# Fitting a nanobody to the acidic face of a DUF982 protein

A protein surface that mixes carboxylates with greasy side chains asks two things of a binder. The acids need hydrogen-bond partners to make up for any water they lose, while their nonpolar neighbours need a close-fitting cover. The site considered here, on a DUF982 domain-containing protein from Phyllobacteriaceae, has both kinds of chemistry on one helix, with basic residues in a loop just beyond.

The target sequence: MNDRMFDSPVFVKSGDSLIQEIACLEDALEFLYAWPKNRRGTIFETALRACQRAFDGGYPLTAARDAFSGFARSVKILEDVSMPLPWMTGKGGRGGGLTV

The starting binder, a 125-residue nanobody (VHH): QVQLVESGGGSVQAGGSLRLSCAASGRDVDNYVFAWFRQAPGKERENVAVISVIGLIIYYAESVKGRFTISRDNAKNTVYLQMNSLKPEDTAVYYCAAEQFPASLHYFSEEYAYWGQGTQVTVSS

The two are predicted to dock like this:
Amino acid sequence: MNDRMFDSPVFVKSGDSLIQEIACLEDALEFLYAWPKNRRGTIFETALRACQRAFDGGYPLTAARDAFSGFARSVKILEDVSMPLPWMTGKGGRGGGLTV
Amino acid sequence: QVQLVESGGGSVQAGGSLRLSCAASGRDVDNYVFAWFRQAPGKERENVAVISVIGLIIYYAESVKGRFTISRDNAKNTVYLQMNSLKPEDTAVYYCAAEQFPASLHYFSEEYAYWGQGTQVTVSS
């Protein structure tokens, strides 16, 4: 996972009250593939393509992170977290939490 | 709505193997995270394994690592749990669970909206 870790995680809203840490390409791809099919627009497709190309080794990791962040912003789930909260330190996935 | 049906349970001697299947049906089930849980008599339901939407992230409970393998076949909407080197302490009802956006990929049963009825696994000495 070292060569697929983002320089800094992207934090996204998950449901009403949870924040999910997207720390690597695997996290980003899993999030994108979980996204509802009827809500996949052009910005989603750009992010998916960038993350897939970076996963395959043919695209800069930082560019894929930026594309994912752009998607998250466009669907209004991007969290600007200046310091990680203690419960947000789970490895590569969602921590324990509230029902969606 | 999503429906989950487990199969493949049964009785086996210690050291044996079983493969559980979870057939999923419903809208967009290929976008779901799936998990196996188990509950032995008198114990709380516990997470056994989790597989993410495209399988890039997989988690196992420490007690089953190296013995159990979770996999999924999105063409068939089926999730599998291959259980090898079975021990009497693996005796439990095994449940398949699904959620589209779980807050945790591997922790709490409360994270999962959809559940099967369960399949009994009994491991004798």

Nothing here has been tested at the bench, and all structures and effects on binding are computed. Residues are numbered sequentially along each chain, without an antibody numbering scheme.

At the start, the binder's CDR2 loop lies along the target helix carrying E26, D27, L29, E30, Y33 and A34, with CDR1 and CDR3 making further contacts nearby. Each mutant carries one replacement and is compared with the working design, the best one found up to that point.

## The CDR2 turn and the end of CDR3

Does the mutant with G to R at position 55 hold the target more tightly? Seemingly not; its predicted grip loosens sharply. The binder's G55 gives a backbone hydrogen bond to target E30, and with arginine there the model finds no reliable way to dock. A positive charge looks attractive beside an acid, but this turn may depend on glycine's small size or backbone freedom.

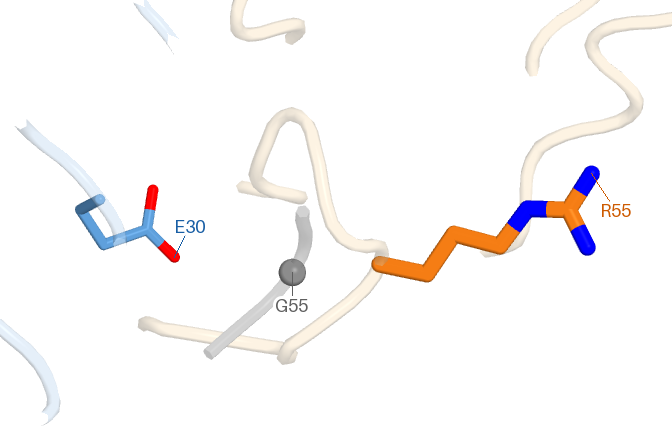
G to R at position 55 near target E30, with the old side chain gray, the new one orange and target residues blue, as in the other close-ups. The close-ups each come from a single predicted structure, whose polar contacts are dashed; a bond that most other predictions lack is treated as absent in the text.

What is the binding outcome of E to D at position 111? Predicted binding is essentially unchanged. Neither acid keeps a lasting contact with the target from this CDR3 position. The binder settles a little differently and its A103 leaves target L18, with no net benefit, so E111 stays.

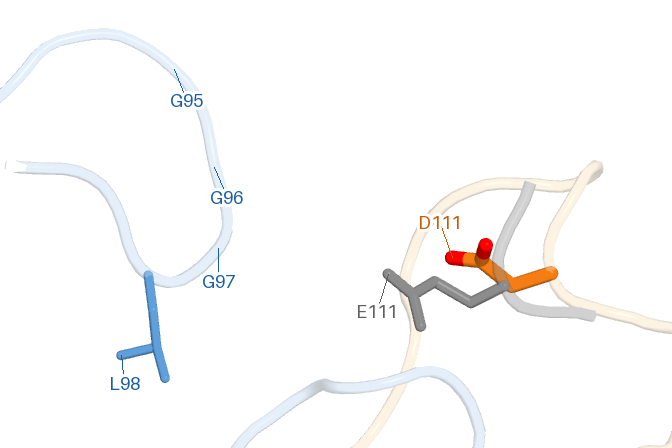
E to D at position 111, with target G95, G96, G97 and L98.

## CDR2 along the helix

Does L to M at position 56 sacrifice binding strength? Yes, the model expects weaker binding. The binder's L56 nestles against target E26, L29, E30 and F55, and its backbone hydrogen-bonds to E30. The methionine mutant has no dependable bound arrangement. Methionine is also hydrophobic, so leucine's compact, branched shape probably matters.

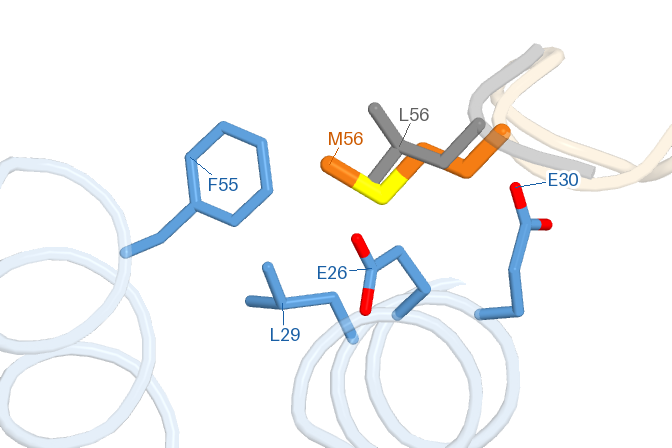
L to M at position 56, with target E26, L29, E30 and F55.

Does I to S at position 57 give a tighter hold? Apparently not; the computed hold is far weaker. The binder's I57 rests across target E26, D27 and E30, and with serine the docking becomes uncertain. A hydroxyl could in principle pair with these acids, but serine is probably too short to cover the same surface.

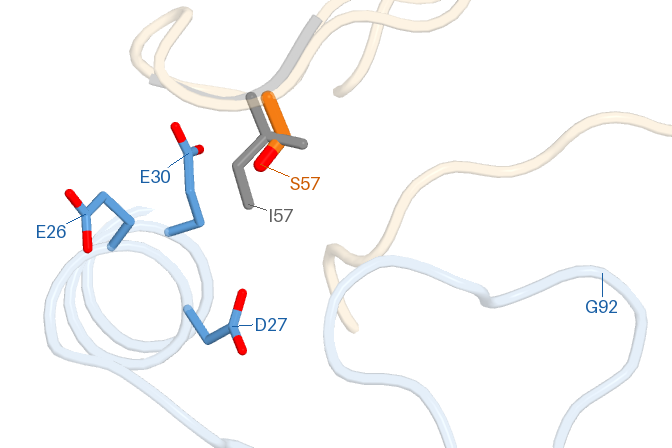
I to S at position 57, with target E26, D27, E30 and G92.

How does binding respond to S to H at position 52? It is predicted to be badly impaired. The binder's S52 touches target E30 and hydrogen-bonds to it, while the histidine mutant cannot be placed with confidence. Histidine can donate a hydrogen bond too, but its ring may not fit where a small hydroxyl does.

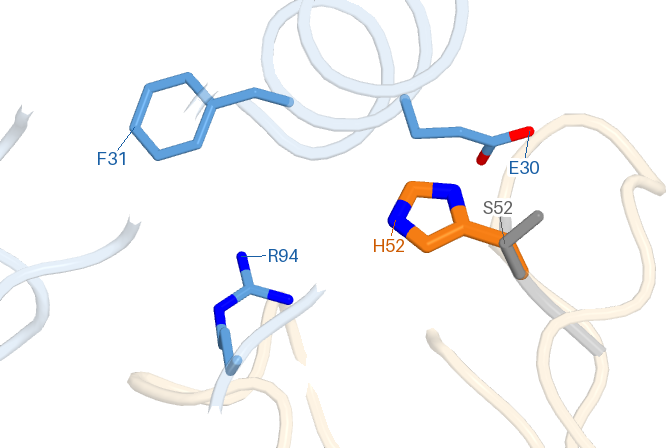
S to H at position 52, laid onto the earlier design's pose, with target E30, F31 and R94.

## The flanking loops

Does D to Q at position 30 cost binding strength? Yes, a great deal of predicted strength is lost. The binder's D30, in CDR1, forms a salt bridge with target K37. Glutamine is longer and neutral, and the mutant yields no trustworthy complex, which suggests that the charge pair helps anchor this edge of the interface.

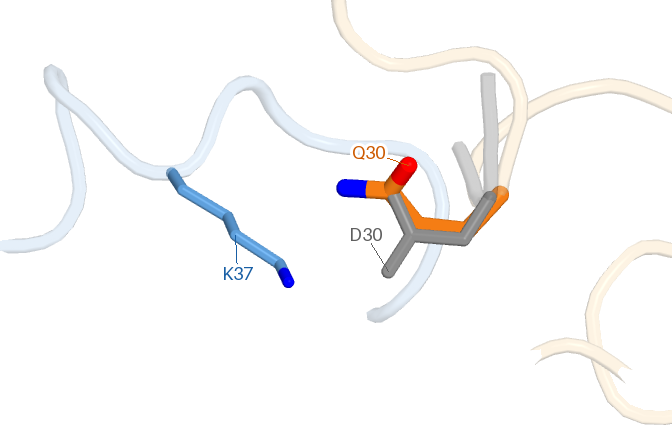
D to Q at position 30, with target K37.

Does the mutant with A to S at position 103 grip more tightly? Seemingly not; its modelled grip stays similar. The binder's A103, in CDR3, leans on target L18, whereas serine only grazes target S14 and Q20. The nanobody repositions, and its D28 gains a salt bridge with target K37. Gains and losses may cancel, and alanine is kept.

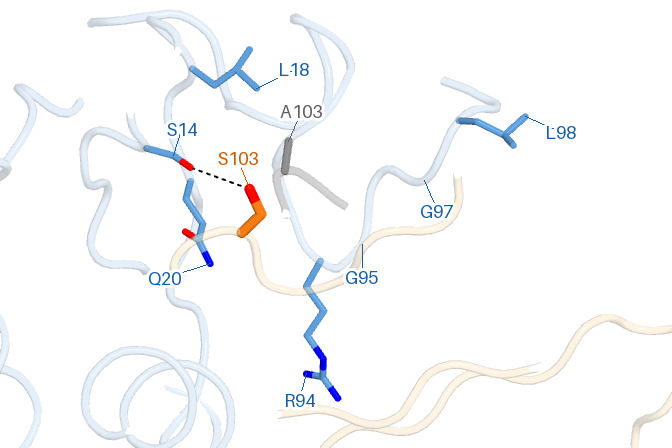
A to S at position 103, with target residues including S14, L18 and Q20.

## CDR2 and the target's acids

What does I to Y at position 57 do to binding? Predicted binding improves. Tyrosine covers target E26, D27 and E30 as isoleucine does, and adds hydrogen bonding to both the side chain and the backbone of D27. The binder also moves, taking its A103 off target L18. Together with the serine result, this suggests that a polar group pays here when it comes on a side chain large enough to cover the helix. Y57 enters the working design.

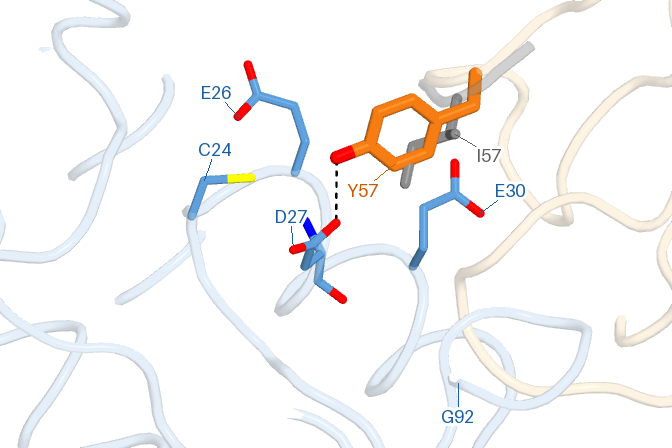
I to Y at position 57, with target residues including E26, D27 and E30.

Does S to P at position 52 give up binding strength? Yes, the predicted loss is large. In the working design, S52 still hydrogen-bonds to target E30, and the proline mutant finds no convincing placement. Proline lacks the hydroxyl and also constrains the backbone, and either could be responsible.

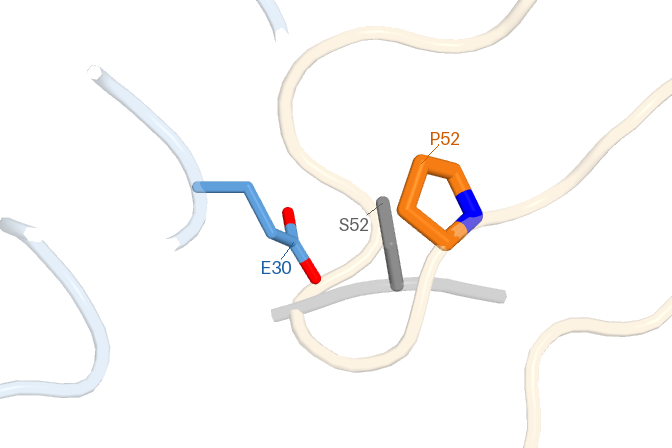
S to P at position 52, with target E30.

Does S to A at position 52 tighten the hold? Seemingly not; the modelled hold loosens greatly. Alanine is essentially serine without its hydroxyl, so it cannot make the side-chain bond to target E30, and the docking again becomes unreliable. Since crowding is an unlikely explanation here, the three replacements at this position point to the need for a small, well-placed hydrogen-bond donor.

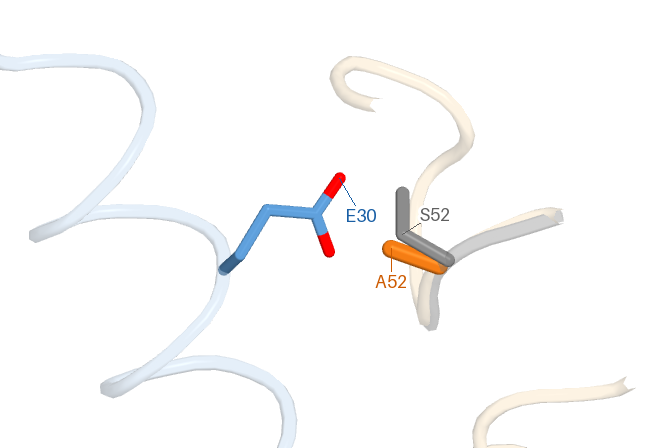
S to A at position 52, with target E30.

How does binding fare with L to K at position 56? It is severely impaired in the prediction. Leucine's contacts with target E26, L29, E30 and F55 give way to an ill-defined complex. Lysine might seem suited to the glutamates, but it would also bring a charge up against L29 and F55. Like methionine it is unbranched, and it fares worse, consistent with a spot that wants both leucine's shape and its nonpolar character.

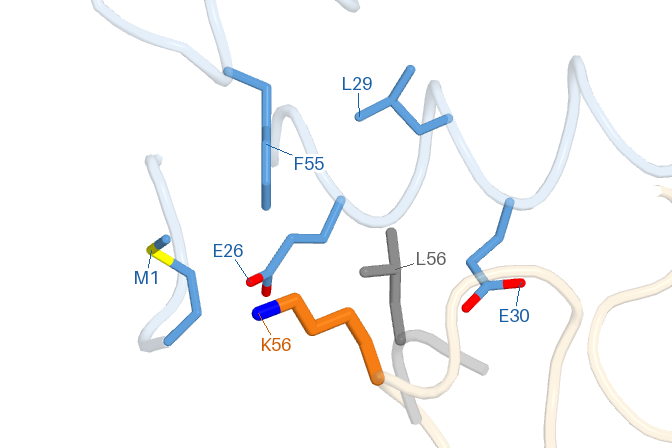
L to K at position 56, with target residues including E26, L29, E30 and F55.

## CDR3 and CDR1 beside the helix

Does L to M at position 105 sacrifice strength? No, predicted strength improves. Neither side chain is in sustained touch with the target, so the contacts do not explain the gain. An indirect effect on the shape of CDR3 is possible, though only a guess. M105 joins Y57 in the working design.

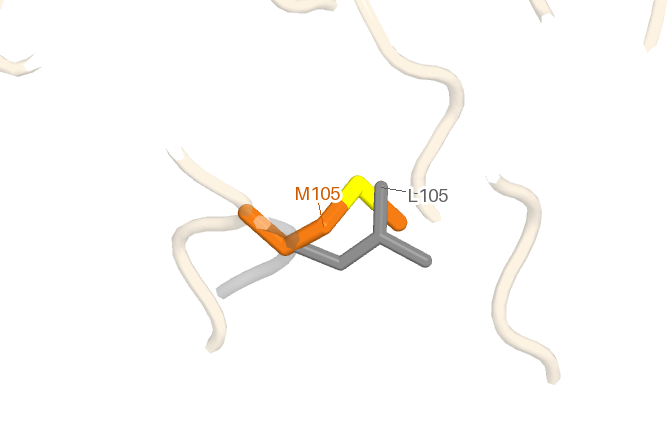
L to M at position 105, with no target residue close enough to be drawn.

Does the mutant with N to T at position 31 hold on more tightly? Seemingly yes; its computed grip is firmer. In the working design, the binder's N31 lies against target A34 and hydrogen-bonds to the backbone of W35. Threonine drops that bond and sits against A34 and K37, while a salt bridge that binder D28 makes with K37 at this stage is lost. The gain comes despite these polar losses, perhaps because a compact, branched side chain fits the end of the helix better. T31 is carried forward.

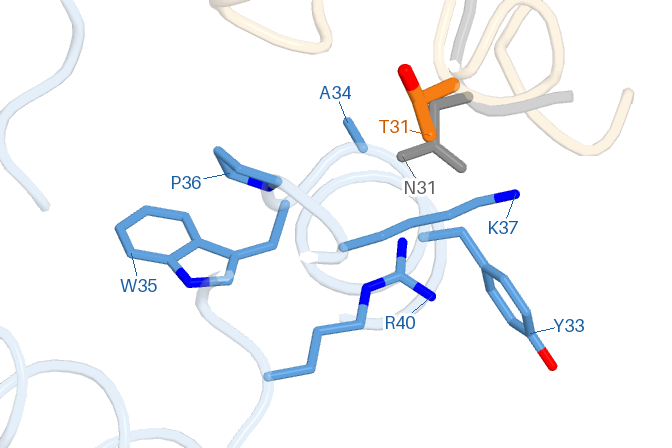
N to T at position 31, with target residues including A34, W35 and K37.

What is the effect on binding of T to Y at position 31? The model predicts a steep decline. Where threonine tucks against target A34 and K37, tyrosine leaves the complex without a credible arrangement. This spot accepts asparagine and prefers threonine, so the ring is probably too bulky. The working design keeps T31.

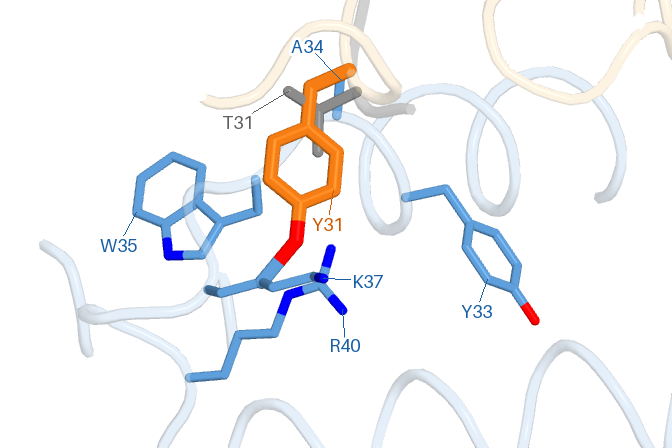
T to Y at position 31, with target residues including Y33, A34 and K37.

## The CDR3 edge and the CDR2 turn

Does F to Y at position 101 cost any strength? No, predicted strength is about preserved. The binder's F101 now rests on target S14, G15 and F31, while tyrosine makes no persistent contact. That so little changes suggests these contacts contribute only modestly. F101 remains.

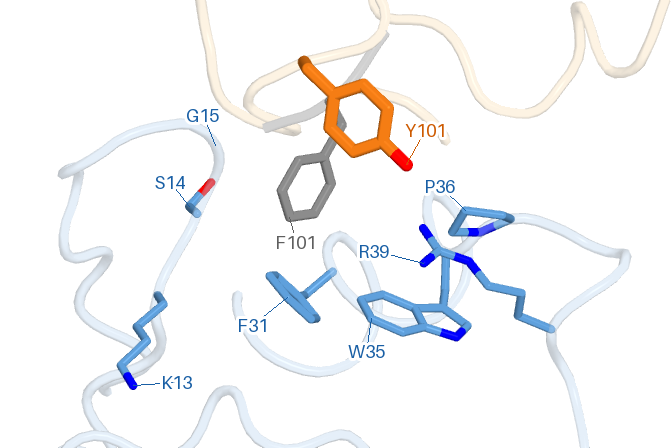
F to Y at position 101, with target residues including S14, G15 and F31.

Does G to D at position 55 strengthen the grip? Apparently not; the expected grip is much weaker. Glycine's backbone bonds to target E30, and the aspartate mutant has no well-supported binding mode. Repulsion from E30 may contribute, but arginine does very poorly here too. The simpler inference is that this turn has little tolerance for a side chain of either charge.

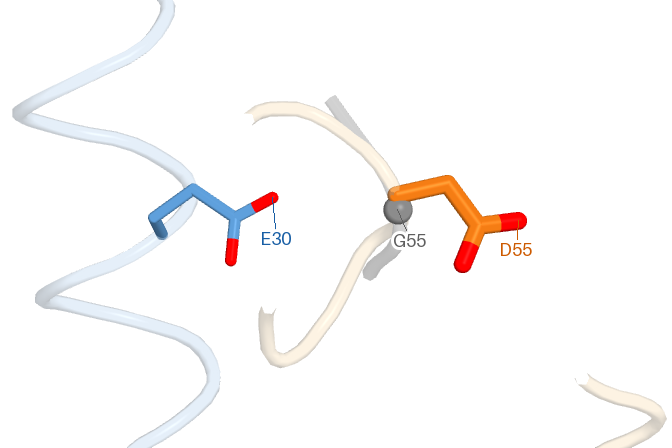
G to D at position 55, laid onto the earlier design's pose, with target E30.

Where does P to V at position 102 leave binding? It is about unchanged in the prediction. The binder's P102 touches target S14. With valine the nanobody resettles, and the new residue meets target F31 and makes a backbone hydrogen bond to Q20. These contacts seem to be an even trade for the old one, and proline stays.

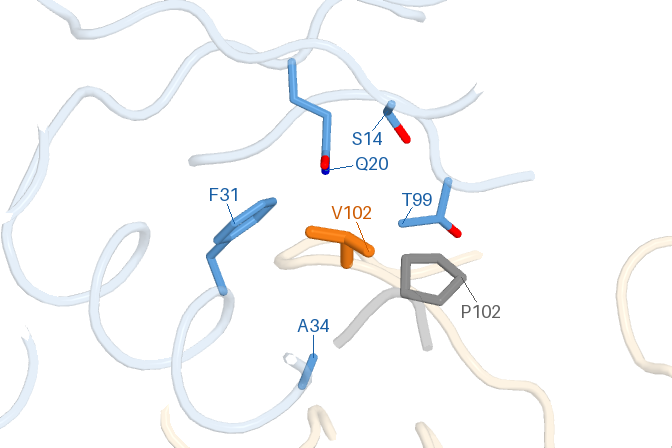
P to V at position 102, with target residues including S14, Q20 and F31.

## What this target wants

The best design overall combines N to T at position 31, I to Y at position 57 and L to M at position 105. It is predicted to bind far better than the start, and its interface is modelled with confidence.

The final sequence: QVQLVESGGGSVQAGGSLRLSCAASGRDVDTYVFAWFRQAPGKERENVAVISVIGLYIYYAESVKGRFTISRDNAKNTVYLQMNSLKPEDTAVYYCAAEQFPASMHYFSEEYAYWGQGTQVTVSS

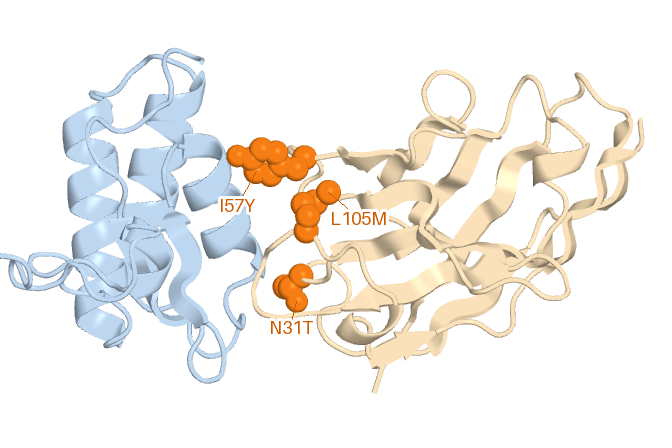
The whole final complex, with the target pale blue, the binder pale orange and the side chains that differ from the start as orange spheres.

The predictions favor a CDR2 loop wrapped around target E30, engaging it through the hydroxyl of S52 and the backbone of V53, I54, G55 and L56. They favor keeping serine at binder position 52, glycine at 55 and a branched hydrophobic leucine at 56, against target L29 and F55. The binder's V53 and I54 cover nonpolar surface around target Y33, though neither was varied. Position 57 does best with tyrosine, which in the final model lies over target E26 and E30 and hydrogen-bonds to D27.

In CDR1, the predictions favor an acid at binder position 30 to pair with target K37, and a compact threonine at 31 against target A34 and K37. CDR3 appears more forgiving. Its residues 101 to 103 meet target S14, G15, Q20 and F31 and tolerate the modest replacements tried, while methionine at 105 helps for reasons the contacts leave open.

The models argue against bulk at binder positions 31 and 52, losing the hydroxyl at 52 or the charge at 30, shrinking 57, and putting a flexible, unbranched chain at 56. They also discourage charged side chains at 55 and 56, even positive ones: on this acidic helix, close fit and well-placed hydrogen bonds appear to count for more than opposite charge.